The target is a thioredoxin family protein from an unclassified Anaeromyxobacter.

Target sequence: LPALGALAAAPAPTASGPALVELVSRSCPICRSMEPVVAEAERGCPGAHVRRRLVEEPEGAALARRHAVRGVPTFLVLDGAGRELRRLVGAQPVDALTDALQLATGRICDARPVKGREPARGG

Starting nanobody, numbered sequentially along the chain: QVQLVESGGGLVQAGGSLRLSCAASGFTFRDYNTHWYRQAPGKEREWVAAIARSGGITHYADSVKGRFTISRDNAKNTVYLQMNSLKPEDTAVYYCNVNVRVGPGRRESYWGQGTQVTVSA

All structures and outcomes here are computed rather than measured, with each effect judged by comparing predicted interfaces.

The first candidate is N33T+A52L. In the starting design, which serves as the reference, binder N33 hydrogen-bonds to target Q102 and D110 and rests against I108, while binder A52 grazes Q102 and I108. The calculation strongly disfavors the pair. No reliable pose emerges; threonine may be too short to keep the hydrogen bonds, or leucine too bulky for its space.

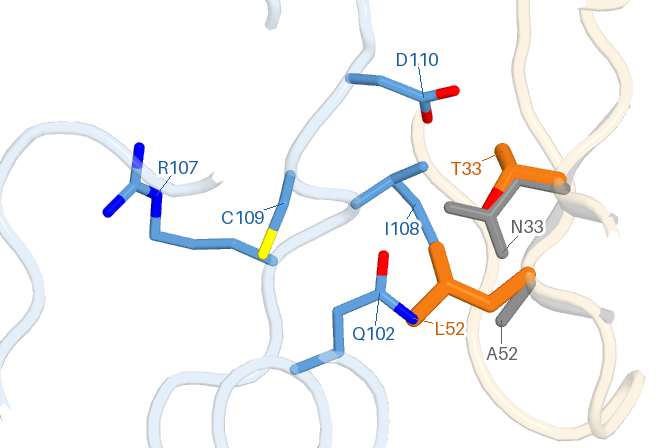
N33T+A52L laid onto the reference pose near target Q102, I108 and D110, with old side chains gray, new ones orange and target residues blue. Dashes in these pictures mark polar contacts in a single prediction; the text counts only contacts that most of the models share.

D31N changes a CDR1 residue that has no lasting contact with the target. Predicted binding is essentially unchanged. Asparagine also stays clear, so the charge here seems to matter little in this pose.

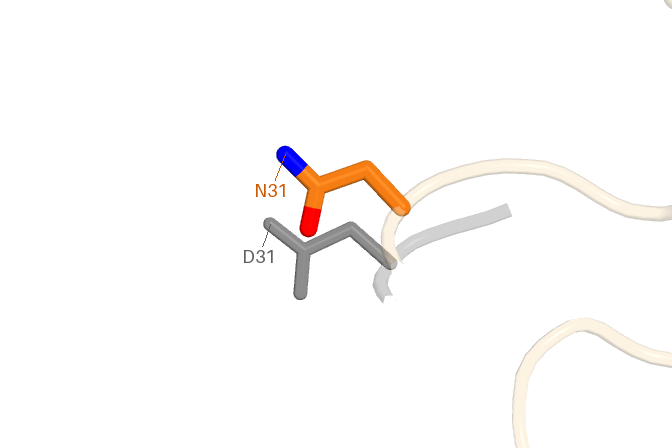
D31N, with no target residue near enough to be drawn.

Next comes R53Y+G105S+S109A. Binder R53 forms a salt bridge with target D99, the backbone of binder G105 hydrogen-bonds to target E40, and binder S109 has no steady partner. The candidate is a poorer predicted binder. Its placement is uncertain, and although tyrosine cannot form the salt bridge, no single change can be blamed.

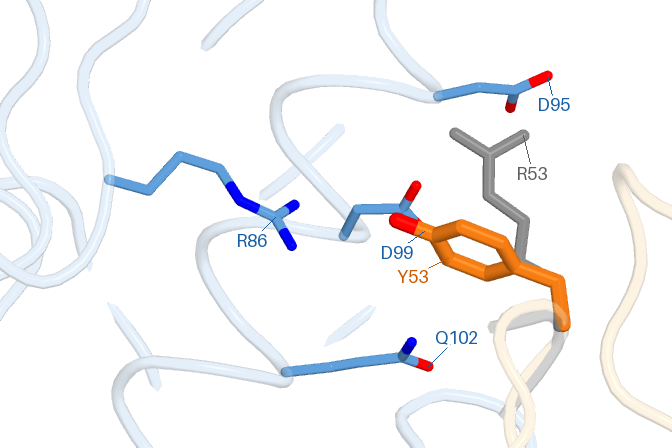
R53Y laid onto the reference pose, near target R86, D95, D99 and Q102.

A52S adds a hydroxyl to the CDR2 alanine that lightly touches target Q102 and I108. Predicted binding is improved, and this candidate becomes the reference. The serine packs against I108 and the pose shifts, bringing binder R101 onto target V94 while binder R53 loses its salt bridge to D99. The benefit may come from the overall reseating as much as from the serine's own contact.

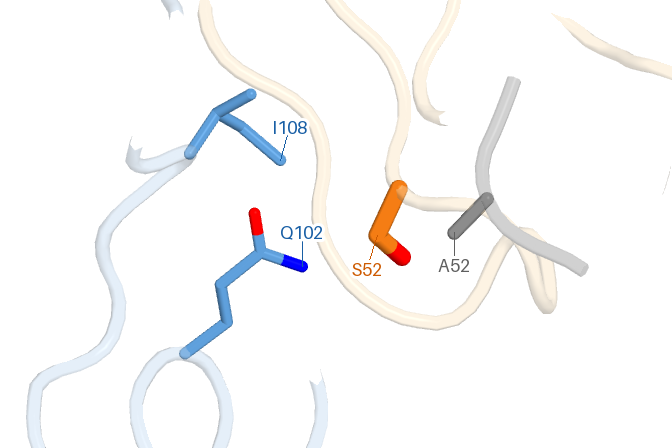
A52S beside target Q102 and I108.

R53K+G105K places lysines in CDR2 and CDR3. Binder R53 now hydrogen-bonds to the backbone of target D95 and lies against D99, and binder G105 keeps its backbone bond to E40. The result is a large predicted loss. The model cannot dock the candidate with confidence, so adding positive charge near these acidic residues is evidently not enough.

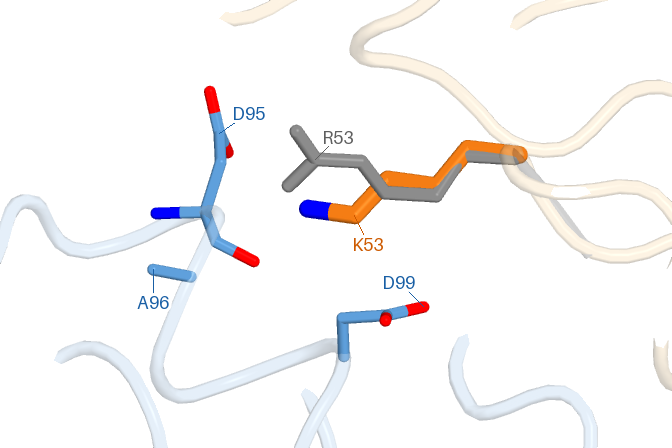
R53K laid onto the reference pose, near target D95, A96 and D99.

I57V trims a methyl group from a CDR2 residue that sits against target Q102 and I108. This is predicted to be highly damaging. Valine keeps both neighbors and adds L103 and G106, and binder S54 gains a hydrogen bond to target D99. However, binder R101 leaves V94 and binder G105 loses its bond to E40, so the cost may lie in CDR3.

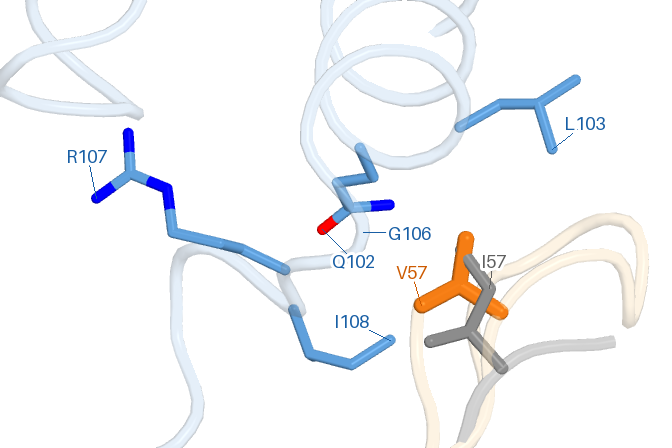
I57V among target Q102, L103, G106, R107 and I108.

R107G removes the CDR3 side chain that forms a salt bridge with target D95. The candidate is a much poorer predicted binder. The pose shifts and the glycine only brushes target A111 and R112. Binder R53 recovers its salt bridge to D99, but that apparently cannot make up for the charge pair lost at D95.

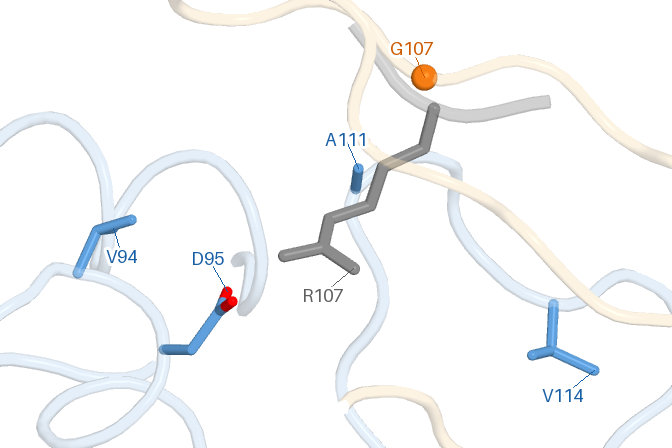
Binder change R107G, with target V94, D95, A111 and V114.

In H35M+S109Y+Y110Q, binder H35 hydrogen-bonds to target D110 and packs against it and A111, whereas binder S109 and Y110 lack stable contacts. Predicted binding is sharply reduced. No dependable pose is found. Methionine cannot supply the hydrogen bond to D110, a plausible cause that the other changes leave unproven.

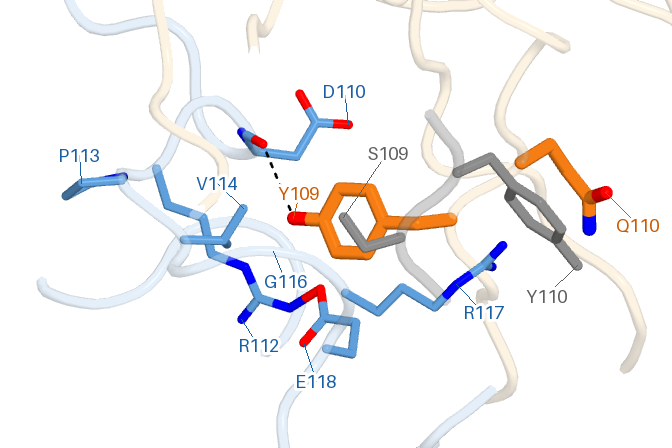
S109Y+Y110Q near target D110, R112 to V114, and G116 to E118.

S109T+Y110E alters only those two CDR3 positions, neither of which holds the target steadily. The calculation again heavily disfavors the candidate. It has no well-defined pose, and the contacts do not explain why; these residues may help shape the loop.

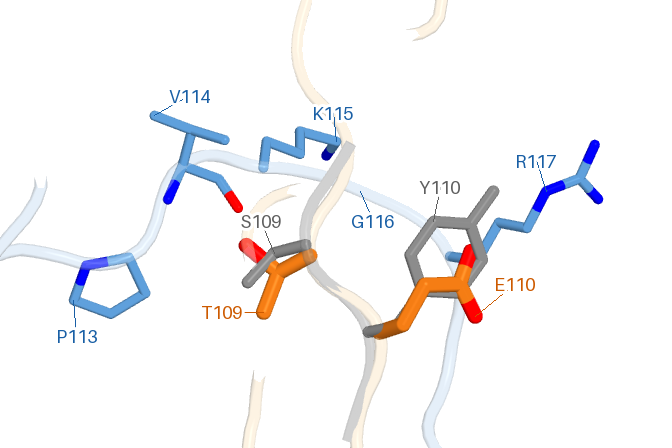
S109T+Y110E laid onto the reference pose, beside target P113 to R117.

H35N+I51S+S109R replaces the histidine bonded to target D110, an isoleucine that skims target I108, and the unengaged serine. A large predicted loss follows. Binder N35 only grazes D110 and A111, binder S51 remains marginal, and binder R109 just reaches target V114 and E118. Asparagine may be too short to keep the D110 bond, though its effect is not isolated.

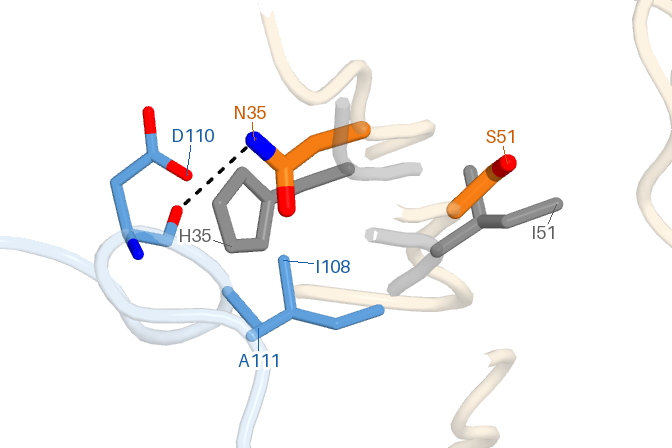
H35N+I51S with target I108, D110 and A111.

The next candidate is A50F+P104K+S109H. Binder A50 lies against target I108, binder P104 has a glancing contact with target E40, and binder S109 is free. The combination is predicted to be very damaging. Without a trustworthy pose, crowding of I108 by phenylalanine and loosening of CDR3 without its proline are only possibilities.

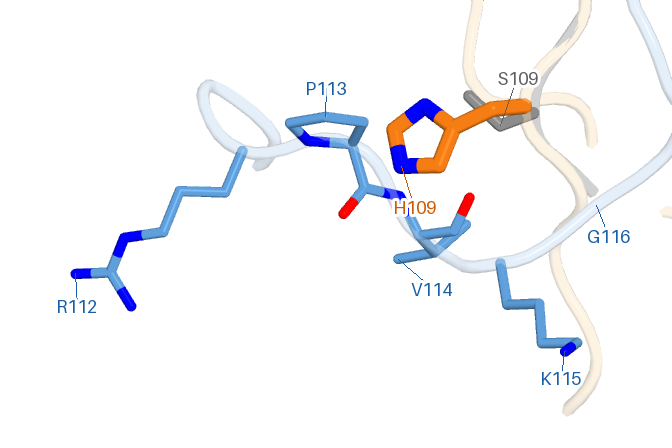
S109H laid onto the reference pose, beside target R112 to G116.

S52A+R53G+I57V shrinks three CDR2 residues. Binder S52 contacts target I108, binder R53 contacts D95 and D99, and binder I57 contacts Q102 and I108. This is a better predicted binder and becomes the reference, with alanine restored at 52. The pose shifts: the G53 backbone hydrogen-bonds to target D99, and V57 lies along target G106, R107 and I108. In CDR1, binder D31 and Y32 now meet target D95, the tyrosine through a hydrogen bond. Removing the long arginine may let the loops settle closer, but the credit belongs to the set. Since I57V alone was strongly disfavored, its effect appears to depend on its neighbors.

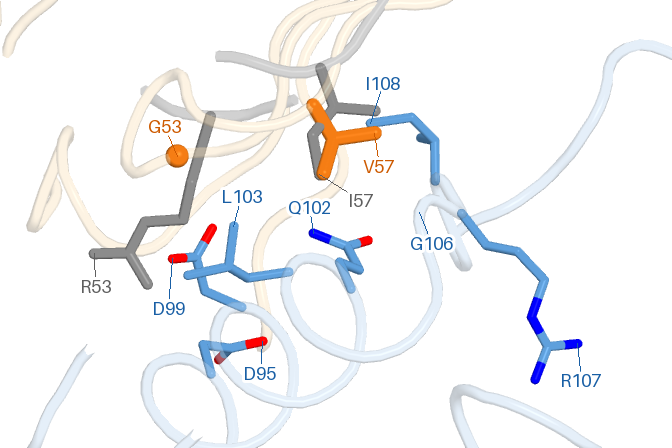
R53G+I57V with target D95, D99, Q102, L103 and G106 to I108.

R101Q neutralizes a CDR3 arginine that forms a salt bridge with target E40 and leans on V94. Predicted binding falls steeply. Glutamine still hydrogen-bonds to E40 but no longer packs on V94, and binder W111 comes away from target P119. The site likely needs arginine's charge, its reach, or both.

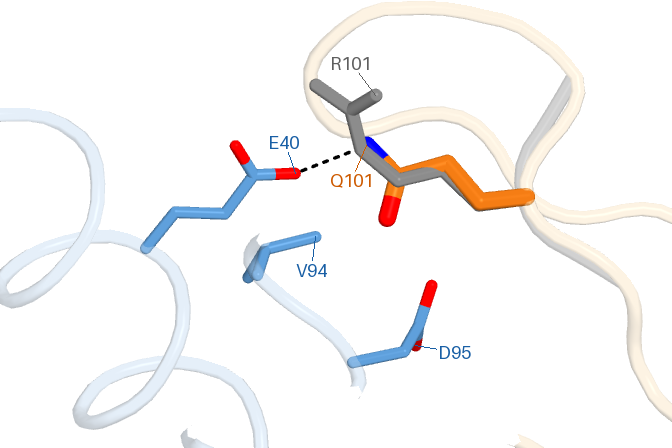
R101Q with the old binder laid onto the new pose, near target E40, V94 and D95.

I51F enlarges a CDR2 residue that has only slight contact with target I108. The calculation strongly disfavors it. No convincing pose remains. Position 51 usually points into the nanobody core, so the ring may distort the loop that faces I108.

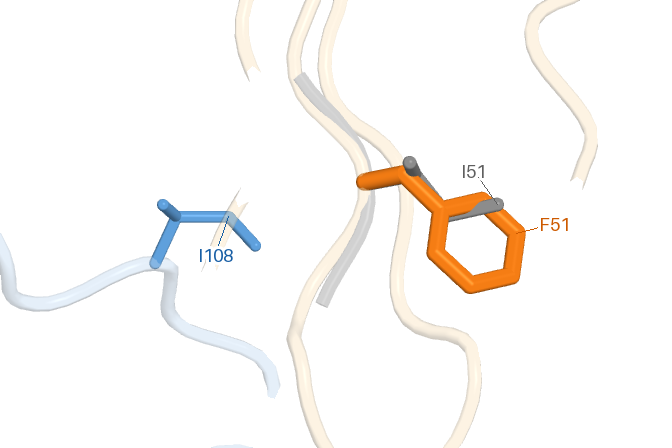
I51F laid onto the reference pose, near target I108.

In Y32R+G53K, binder Y32 packs against and hydrogen-bonds to target D95, and binder G53 bonds to D99 through its backbone. The candidate is a far poorer predicted binder. Its position is unresolved, even though both new charges complement the aspartates. The close fit of tyrosine and glycine may matter more than charge.

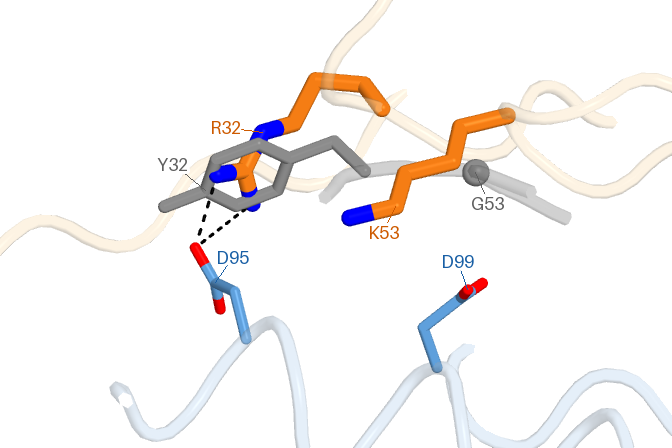
Y32R+G53K beside target D95 and D99.

V57L lengthens the side chain resting on target G106, R107 and I108. Predicted binding is reduced. Leucine keeps those contacts and adds Q102, and binder H59 gains packing on target R107. The contacts do not account for the loss, though the compact valine may simply fit this pose better.

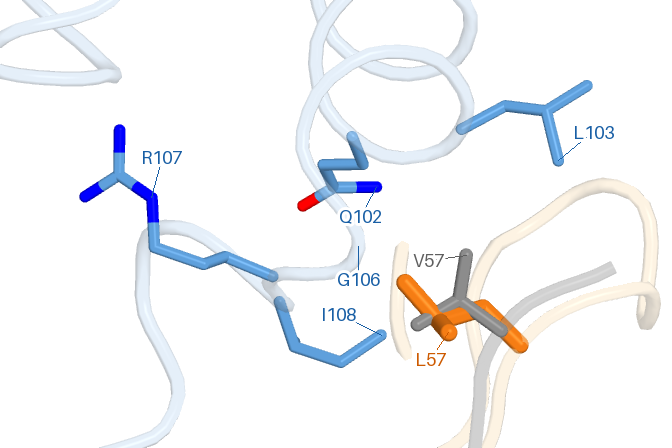
V57L among target Q102, L103, G106, R107 and I108.

D31L+S54R changes both CDR1 and CDR2. Binder D31 sits against target D95, and binder S54 hydrogen-bonds to target R86 and D99. The pair yields a predicted gain and becomes the reference. L31 packs on D95 and A96, while R54 keeps the backbone bond to D99 and lies against it and R86, despite sharing the charge of R86. Removing an acid next to D95 and adding packing could both help, but neither change is tested alone.

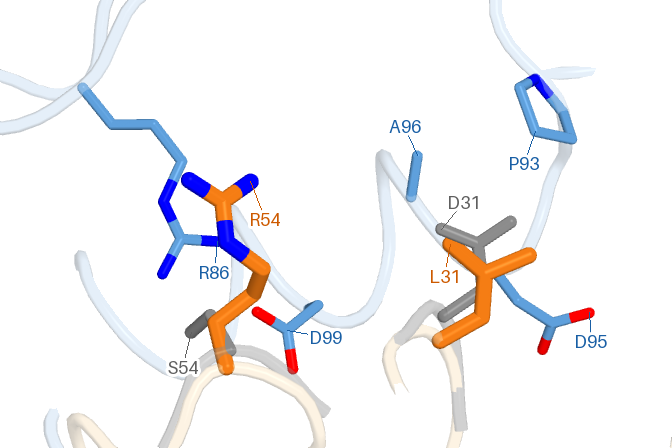
D31L+S54R with target R86, P93, D95, A96 and D99.

In V57Y+R101H+S109H, binder V57 covers target G106 to I108, binder R101 engages E40 and V94, and binder S109 grazes target R117. Predicted binding is greatly reduced. Y57 loses contact with target R107, H101 keeps V94 but not the salt bridge, and H109 only brushes the target's tail. The binder's G53 bond to D99 and L31 contact with A96 also disappear. The missing salt bridge echoes R101Q, although the bulky tyrosine may contribute.

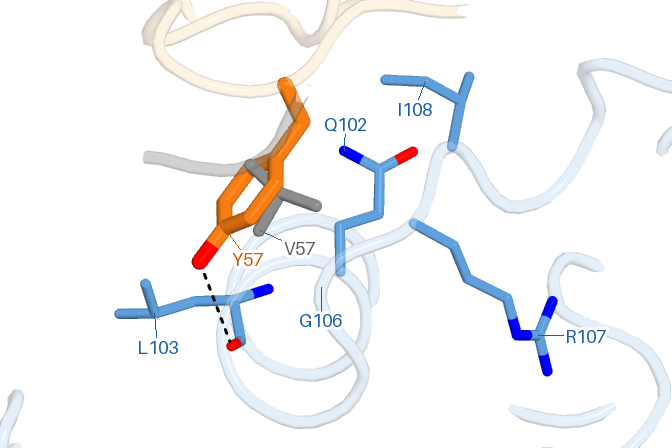
V57Y among target Q102, L103, G106, R107 and I108.

The best design overall is the reference carrying D31L+R53G+S54R+I57V relative to the start. It is a much better predicted binder, with a confidently modelled interface.

Final sequence: QVQLVESGGGLVQAGGSLRLSCAASGFTFRLYNTHWYRQAPGKEREWVAAIAGRGGVTHYADSVKGRFTISRDNAKNTVYLQMNSLKPEDTAVYYCNVNVRVGPGRRESYWGQGTQVTVSA

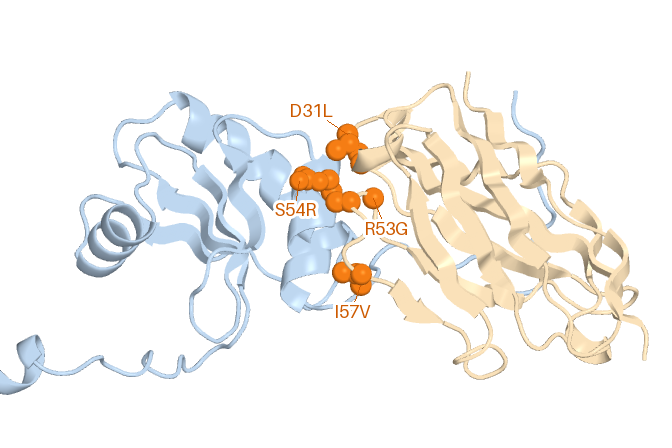
The final complex, with the target pale blue, the binder pale orange and the side chains that differ from the start as orange spheres.

The predictions favor a binder that meets this target's acidic residues with well-placed partners. The clearest evidence is for arginines at binder 101 and 107, paired with target E40 and D95, since replacing either alone brings a large predicted loss. Binder N33, H35 and N99 donate hydrogen bonds to target D110, Y32 bonds to D95, and the backbones of G53 and G105 reach D99 and E40. These are worth keeping, though the evidence comes from modelled contacts and combined changes.

Around target I108, the calculation favors compact side chains, with alanine at binder 50, alanine or serine at 52, and valine at 57 when accompanied by A52 and G53. Leucine at 31 and arginine at 54 together extend the packing over target A96 and R86. The predictions argue against extra bulk at binder 51 or 57, against adding positive residues merely because an acid is nearby, and against assuming that positions with little target contact, such as binder 109 and 110, are free to change.